# Binding a charged helical surface with an antibody

A surface crowded with glutamates and lysines poses a chemical problem: its charges are well solvated, and a binder must compensate for the water it displaces. The largely helical site considered here, on phosphoribosyl-ATP pyrophosphatase from Corynebacterium diphtheriae, mixed such charges with aromatic and aliphatic side chains. Every structure and binding effect described here was computed rather than measured.

Target sequence: MKNFDSLYHELAERAEKRPEGSGTVAALNSSLHTLGKKVIEEAGEVWLAAEYQSDAELAEEISQLMYWAQVIMIKRGLTPEDIYKYL

Starting antibody Fv: VH: EVQLVQSGAEVKKPGSSVKVSCKASGGVSSNLDISWVRQAPGQGLEWMGGIDVILDIRNYAQKFQGRVTITADESTSTAYMELSSLRSEDTAVYYCARSKQNPYDDRSRLRSWGQGTLVTVSS VL: NFMLTQPHSVSESPGKTVTISCTRSSGSIGKFIVYWYQQRPGSAPTTVIYRNSERASGVPDRFSGSIDSSSNSASLTISGLKTEDEADYYCQSTVNDSFYMVFGGGTKLTVL

Here is the predicted structure of the unmutated complex.
Amino acid sequence: MKNFDSLYHELAERAEKRPEGSGTVAALNSSLHTLGKKVIEEAGEVWLAAEYQSDAELAEEISQLMYWAQVIMIKRGLTPEDIYKYL
Amino acid sequence: EVQLVQSGAEVKKPGSSVKVSCKASGGVSSNLDISWVRQAPGQGLEWMGGIDVILDIRNYAQKFQGRVTITADESTSTAYMELSSLRSEDTAVYYCARSKQNPYDDRSRLRSWGQGTLVTVSS
Amino acid sequence: NFMLTQPHSVSESPGKTVTISCTRSSGSIGKFIVYWYQQRPGSAPTTVIYRNSERASGVPDRFSGSIDSSSNSASLTISGLKTEDEADYYCQSTVNDSFYMVFGGGTKLTVL
């Protein structure tokens, strides 16, 4: 089962190897401004799912938000440990 | 909830092009994350491609590469699909659907669908 | 690339149970997420099962989804069949790290 740490390492590997056709690589080529807009979009989806959708749909949206946050982390050179020290 | 309204039915000659529109309304986000799926009479669903406007990403199924162009106009919240060099086998209902195209999590799926646009290609 | 193979048609009597299979030609089915869509005649498709086994909002609990790694297949099971369940059913999956979507060929369910 994937968690926050294992997802980060998989995305970091994609950032290093840059496989052809990778959507994550395409996202990493985007500006921080564009990635910020994706985070805001997913936060809105989390809000709607929390109010109107099933637990499973909400969990899916929260996981999507985690993905986009990690793309920003990789682009800024942050690790999960950098995040955990503020929890 | 996002609602998708597509342009009306079209009749086209072989060799021409068709451009179908898909207007989105009612969502929290202004992003257009739209996929296009077609269905020939009596046949199954066939994914053609999709767009995420925020990321400026367009992906096309290999079968349609070179013939399909997917675009969007953020100011009108409208996505477009243009299919060129039409043949009789391109006769189909063309659907747009709001997609969830997250590149890593293997969760690409379709959510709300437009009503469909019949494109008939005949001589 | 890969294919998702479904039976062309299935039929069963009201009140009975039917299972529609979806077999993946390459790659492990358990590694990739499977979605199921229902399409009634003249209508756009709607989601009935997402993430292999989760029912979409408003879908009756007589609809269920499962994965069988040994046969590399997904299944949609409908118990207590009703005439309103008569529709075409499509499975859909993807490949890793891609925007691509692949549909199964579709299964016509007839409720006799």
């Amino acid at each position: 089962m994937k968690n926050f740490d294992s997802l980060y390492h998989e995305l970091a590997e994609r950032a290093e190897k840059r496989p052809e056709g990778s959507g994550t690589v395409a996202a990493l080529n985007s500006s921080l401004h564009t990635l910020g807009k994706k985070v805001i979009e997913e936060a809105g989806e989390v809000w709607l799912a929390a109010e109107y959708q099933s637990d499973a749909e909400l969990a899916e949206e929260i996981s999507q938000l985690m993905y986009w946050a990690q793309v920003i982390m990789i682009k800024r050179g942050l690790t999960p440990e950098d995040i955990y020290k503020y929890l | 909830e996002v609602q998708l309204v597509q342009s009306g039915a079209e009749v086209k000659k072989p060799g021409s092009s068709v451009k179908v529109s898909c207007k989105a309304s009612g969502g929290v986000s202004s992003n257009l994350d739209i996929s296009w799926v077609r269905q020939a009479p009596g046949q199954g669903l066939e994914w053609m491609g999709g767009i995420d406007v925020i990321l400026d990403i367009r992906n096309y199924a290999q079968k349609f590469q070179g013939r399909v162009t997917i675009t969007a106009d953020e100011s009108t919240s409208t996505a477009y699909m243009e299919l060129s060099s039409l043949r009789s086998e391109d006769t189909a209902v063309y659907y747009c659907a709001r997609s969830k195209q997250n590149p890593y999590d293997d969760r690409s799926r379709l959510r709300s669908w437009g009503q469909g646009t019949l494109v008939t290609v005949s001589s | 690339n890969f294919m998702l193979t479904q039976p062309h048609s299935v039929s069963e009597s009201p009140g009975k149970t039917v299972t529609i299979s979806c077999t993946r030609s390459s790659g492990s089915i358990g590694k990739f997420i499977v979605y199921w869509y229902q399409q009634r005649p003249g209508s756009a498709p709607t989601t009935v099962i997402y993430r292999n086994s989760e029912r979409a909002s408003g879908v009756p609990d007589r609809f269920s989804g499962s994965i069988d790694s040994s046969s590399n297949s997904a299944s949609l099971t409908i118990s207590g069949l009703k005439t309103e369940d008569e529709a075409d059913y499509y499975c859909q999956s993807t490949v890793n790290d891609s925007f691509y979507m692949v549909f199964g060929g579709g299964t016509k369910l007839t409720v006799l």

The prefixes H: and L: mark the antibody's heavy and light chains, and unprefixed residues belong to the target. Numbering is sequential along each chain. Each variant made one swap in the running best, initially the starting design, and was compared with it.

## 1. H:Tyr104Met

H:Tyr104Met, in CDR-H3, was predicted to leave binding about the same and was not kept. Tyrosine had hydrogen-bonded to Lys2 and Glu10 and lain against both, along with Leu7, Leu11, Arg14 and Tyr67. Methionine lost the hydrogen bonds but still touched Glu10, Leu11, Arg14 and Tyr67, suggesting that partial nonpolar coverage sufficed.

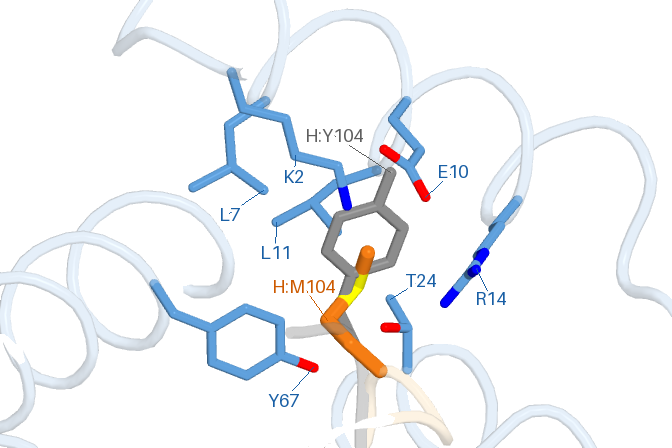
H:Tyr104Met, with the old side chain gray, the new one orange, and target residues including Glu10, Leu11 and Tyr67 blue. Here and below, any dashes link polar atoms that lie close in one sampled model; the text follows the consensus of the predictions, so the two can differ.

## 2. H:Pro103Tyr

H:Pro103Tyr was predicted to strengthen binding and became the running best. Both residues at this CDR-H3 position rested against Gly23, Tyr67 and Trp68, but tyrosine added backbone hydrogen bonds to Thr24. Unlike proline, it offers a backbone NH and an aromatic ring, and either may have helped. Elsewhere, salt bridges to Lys37 and Lys38 appeared, while some contacts with Glu41 disappeared.

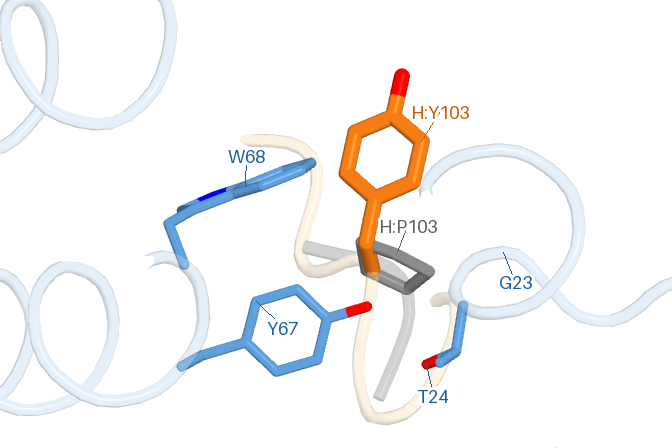
H:Pro103Tyr beside Gly23, Thr24, Tyr67 and Trp68.

## 3. H:Lys100Asn

The H:Lys100Asn variant was predicted to bind worse and was dropped. The CDR-H3 lysine had formed salt bridges with Glu42 and Glu61, whereas asparagine hydrogen-bonded to Glu61 and Gln64. A short, neutral amide probably compensated these clustered carboxylates less well. One backbone hydrogen bond between H:Tyr103 and Thr24 was also lost.

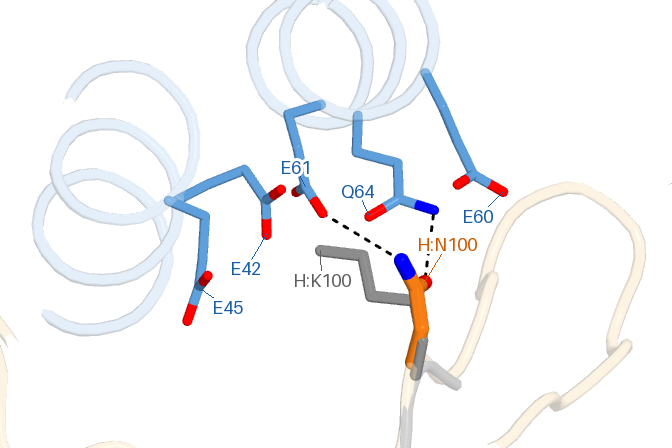
H:Lys100Asn with Glu42, Glu61 and Gln64.

## 4. H:Leu55Met

H:Leu55Met, in CDR-H2, was predicted to strengthen binding and was carried forward. Leucine had touched Lys38 and Trp68, and methionine kept both while reaching Ala27. Its flexible, unbranched chain may have fitted the space more closely. Meanwhile H:Asn31 regained a hydrogen bond to Glu41, and the recently gained salt bridges to Lys37 and Lys38 disappeared.

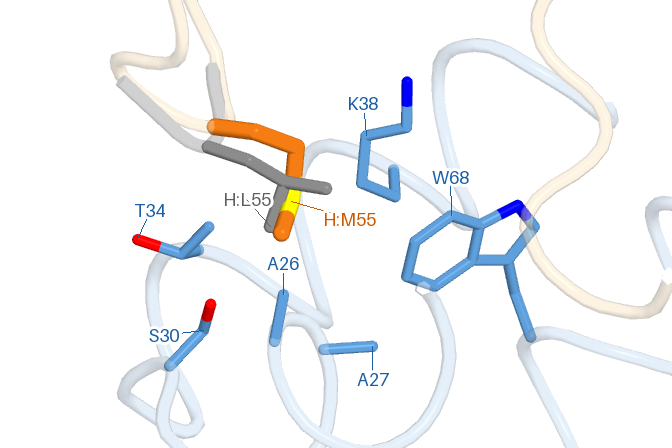
H:Leu55Met among Ala27, Lys38 and Trp68.

## 5. H:Gln101Phe

With H:Gln101Phe, predicted binding hardly changed, and the running best stood. Glutamine and phenylalanine alike only grazed Gln64, so this CDR-H3 side chain apparently contributed little. H:Tyr104 lost its hydrogen bonds to Lys2 and Glu10, another hint that they were dispensable.

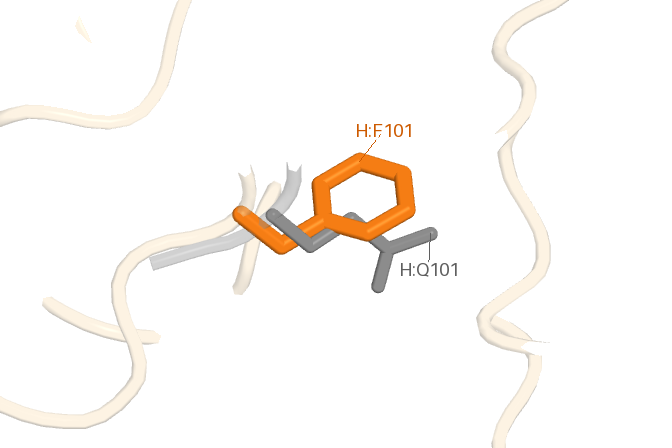
H:Gln101Phe, with no target residue near enough to be drawn.

## 6. L:Arg55Leu

L:Arg55Leu was predicted to be neutral for binding and was not adopted. This CDR-L2 position made only glancing contact with Ser54 before and after, which probably explains why its charge mattered little.

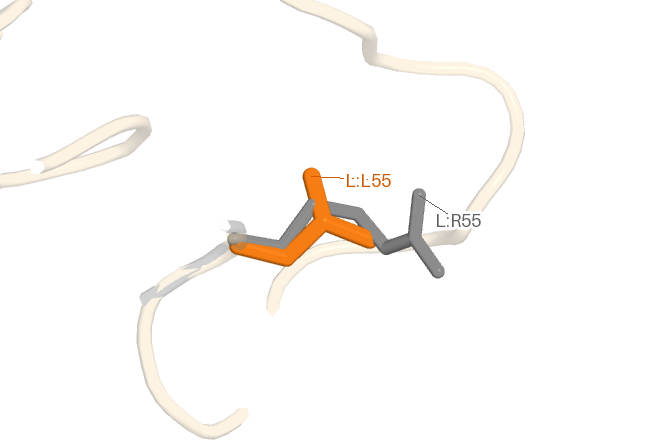
L:Arg55Leu, with no target residue within drawing range.

## 7. H:Met55Tyr

H:Met55Tyr was predicted to weaken binding greatly, so methionine stayed. Tyrosine retained the contacts with Ala27, Lys38 and Trp68 and added Ser30 and Thr34. However, H:Tyr103 lost its backbone hydrogen bonds to Thr24. The rigid ring may have crowded the site and disturbed that neighboring interaction. Touching more of a target need not mean fitting it better.

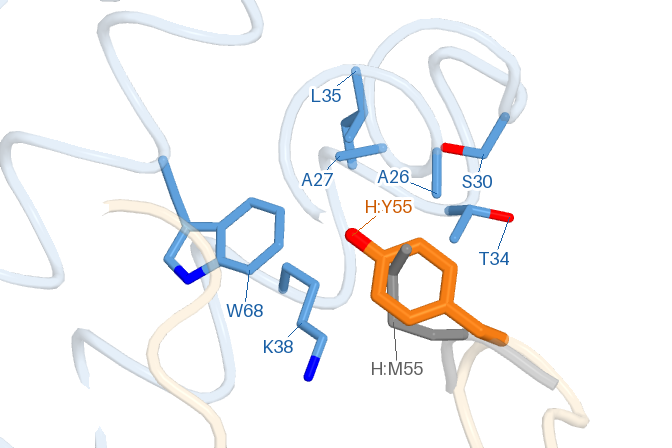
H:Met55Tyr with Ala27, Ser30, Thr34, Lys38 and Trp68.

## 8. H:Tyr104Trp

The H:Tyr104Trp variant was predicted to bind about equally well, and tyrosine was retained. Tryptophan covered the same target residues and kept a backbone hydrogen bond to Arg14, but gave up the hydrogen bonds to Lys2 and Glu10. The larger ring seemed to be accommodated without net benefit.

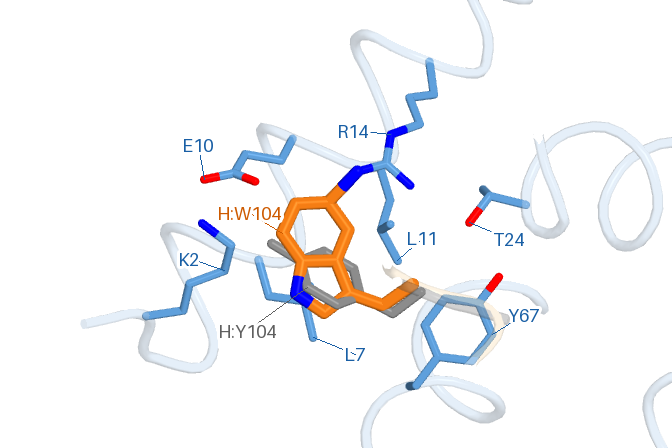
H:Tyr104Trp near Lys2, Leu7, Glu10, Arg14 and Tyr67.

## 9. H:Tyr103Ile

Much worse binding was predicted for H:Tyr103Ile, which was discarded. Isoleucine still met Gly23 and Trp68, but lost the packing against Tyr67 and the backbone hydrogen bonds to Thr24 and Tyr67. Isoleucine has a backbone NH too, so that group alone was evidently insufficient. A broad ring may have been needed to seat the loop.

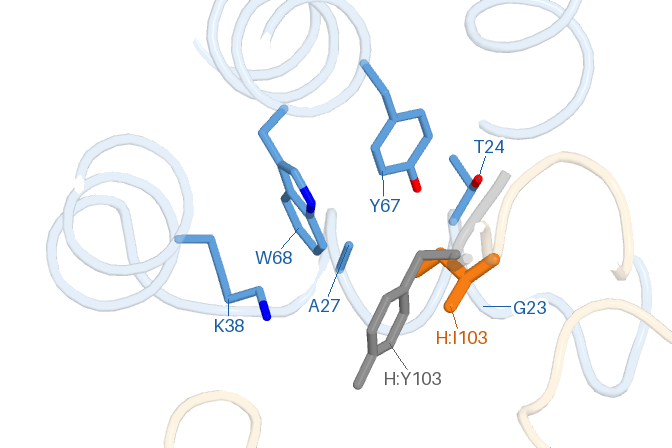
H:Tyr103Ile alongside Gly23, Thr24, Tyr67 and Trp68.

## 10. H:Met55His

H:Met55His was predicted to weaken binding sharply and was not kept. Methionine had nestled against Ala27, Lys38 and Trp68, but histidine could not be placed reliably, so its contacts offered no explanation. A rigid, polar ring may simply have suited this space poorly.

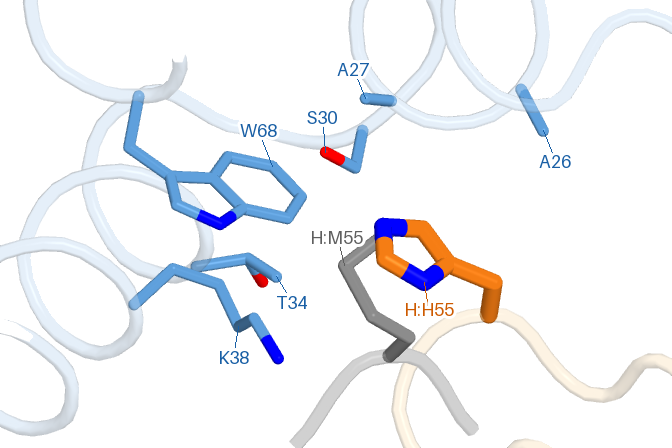
H:Met55His with Ala27, Lys38 and Trp68.

## 11. H:Tyr103Trp

H:Tyr103Trp left predicted binding essentially level, and the running best was unchanged. Tryptophan preserved the packing against Gly23, Tyr67 and Trp68 and hydrogen bonds from its backbone to Thr24 and Tyr67, though not the one to Thr24's own backbone. This supported the inference that an aromatic face mattered more than tyrosine's hydroxyl.

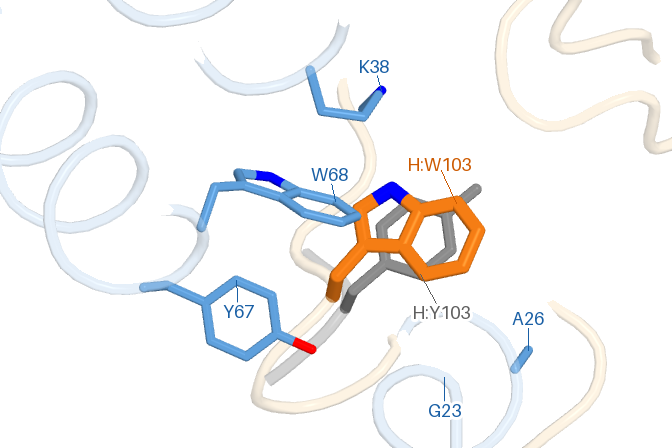
H:Tyr103Trp beside Gly23, Tyr67 and Trp68.

## 12. H:Arg109Tyr

The H:Arg109Tyr variant was predicted to bind better and became the running best. At this CDR-H3 position, a salt bridge with Glu60 gave way to a hydrogen bond with the same residue, and L:Ser57 gained a hydrogen bond to Glu57. Tyrosine may have satisfied the carboxylate at a lower desolvation cost than arginine.

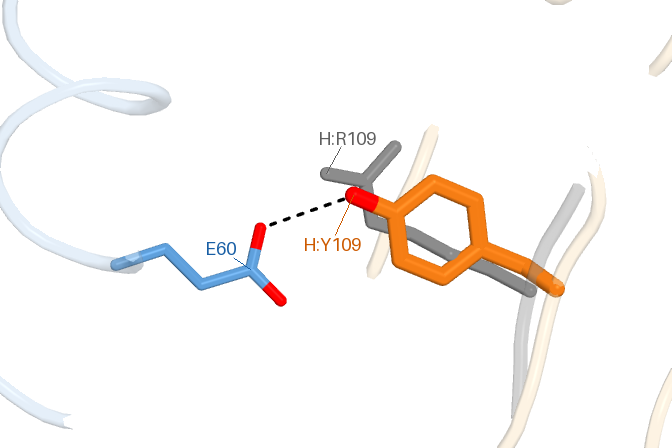
H:Arg109Tyr next to Glu60.

## 13. H:Arg111Tyr

Little change in binding was predicted for H:Arg111Tyr, so this CDR-H3 arginine stayed. It had formed salt bridges with Glu45 and Glu61, whereas tyrosine scarcely reached Glu45. H:Lys100 also lost its bridge to Glu42. A new hydrogen bond from H:Asn31 to Glu45 and a salt bridge between H:Asp33 and Lys38 may have offset these losses.

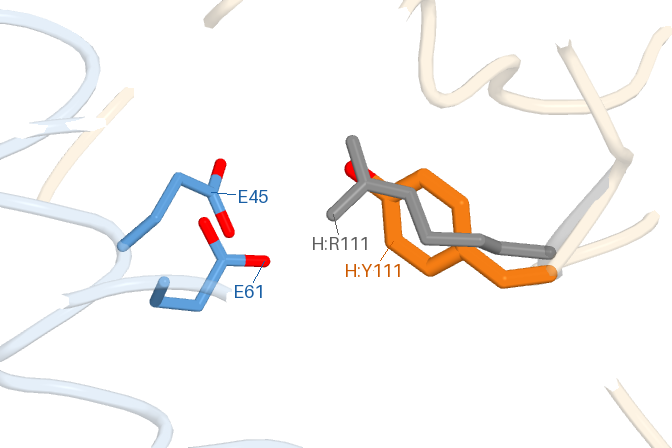
H:Arg111Tyr with Glu45 and Glu61.

## 14. H:Tyr104Leu

H:Tyr104Leu was predicted to bind about as well as the running best and did not replace it. Leucine kept the packing against Lys2, Leu7 and Tyr67 and the backbone hydrogen bond to Arg14, but lost tyrosine's other contacts. The position appeared to accept sizeable hydrophobic side chains of quite different shapes.

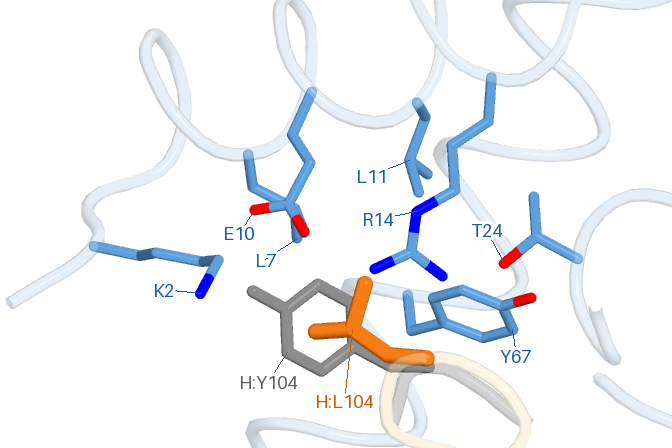
H:Tyr104Leu near Lys2, Leu7, Arg14 and Tyr67.

## 15. L:Glu54Leu

L:Glu54Leu had no clear effect on predicted binding and was set aside. Both side chains at this CDR-L2 position leaned on Ala56, a contact that apparently did not depend on charge.

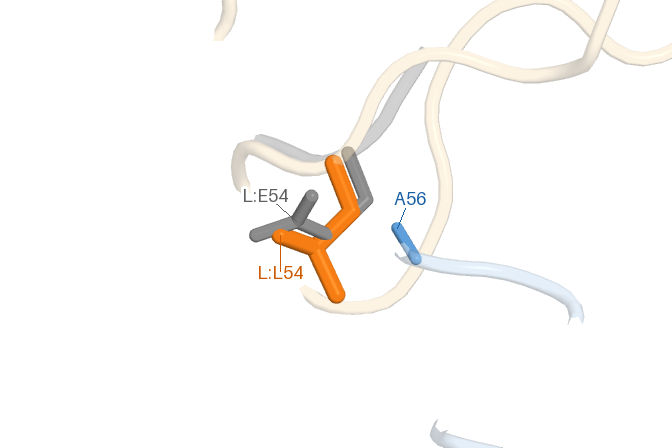
L:Glu54Leu beside Ala56.

## 16. H:Tyr109Leu

H:Tyr109Leu was predicted to weaken binding greatly, and tyrosine remained. Leucine could not replace the hydrogen bond to Glu60 and made no lasting contact with the target, while H:Tyr103 lost its backbone hydrogen bond to Tyr67. A new salt bridge from L:Arg51 to Glu60 apparently failed to compensate. Taken with arginine and tyrosine, the result suggested a need for both reach and a hydrogen-bond donor.

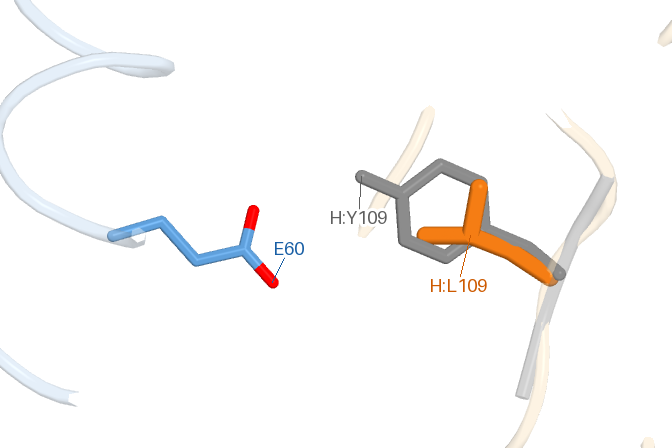
H:Tyr109Leu with Glu60.

## The final design and what the target wanted

The best design overall carried H:Pro103Tyr, H:Leu55Met and H:Arg109Tyr. It was predicted to bind far better than the start, and its interface was modelled with confidence.

Final sequence: VH: EVQLVQSGAEVKKPGSSVKVSCKASGGVSSNLDISWVRQAPGQGLEWMGGIDVIMDIRNYAQKFQGRVTITADESTSTAYMELSSLRSEDTAVYYCARSKQNYYDDRSYLRSWGQGTLVTVSS VL: NFMLTQPHSVSESPGKTVTISCTRSSGSIGKFIVYWYQQRPGSAPTTVIYRNSERASGVPDRFSGSIDSSSNSASLTISGLKTEDEADYYCQSTVNDSFYMVFGGGTKLTVL

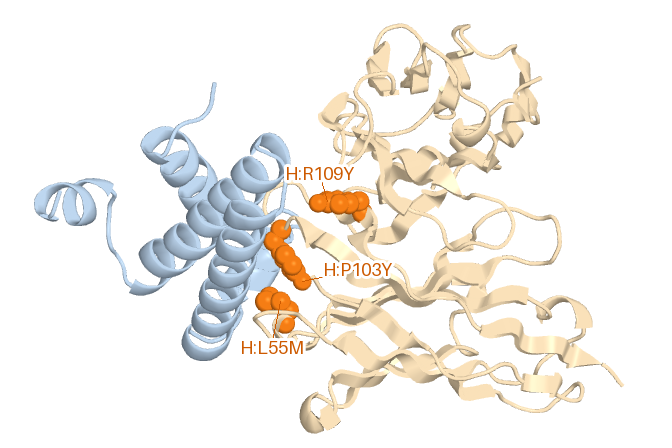
The final complex, with the target pale blue, the binder pale orange and the side chains that differ from the start as orange spheres.

The predictions favored an interface carried mainly by CDR-H3, with help from CDR-H2. Around Tyr67 and Trp68, they preferred tyrosine or tryptophan at H:103 and flexible methionine at H:55. Along the acidic stretch, they preferred positively charged lysine at H:100, facing Glu42 and Glu61, but the neutral donor tyrosine at H:109, facing Glu60.

H:104 made broad contact yet accepted tyrosine, tryptophan, methionine or leucine. The single swaps tried at H:101, H:111, L:54 and L:55 made little predicted difference. The predictions argued against tyrosine or histidine at H:55, isoleucine or proline at H:103, a short neutral amide at H:100, and a purely nonpolar leucine at H:109.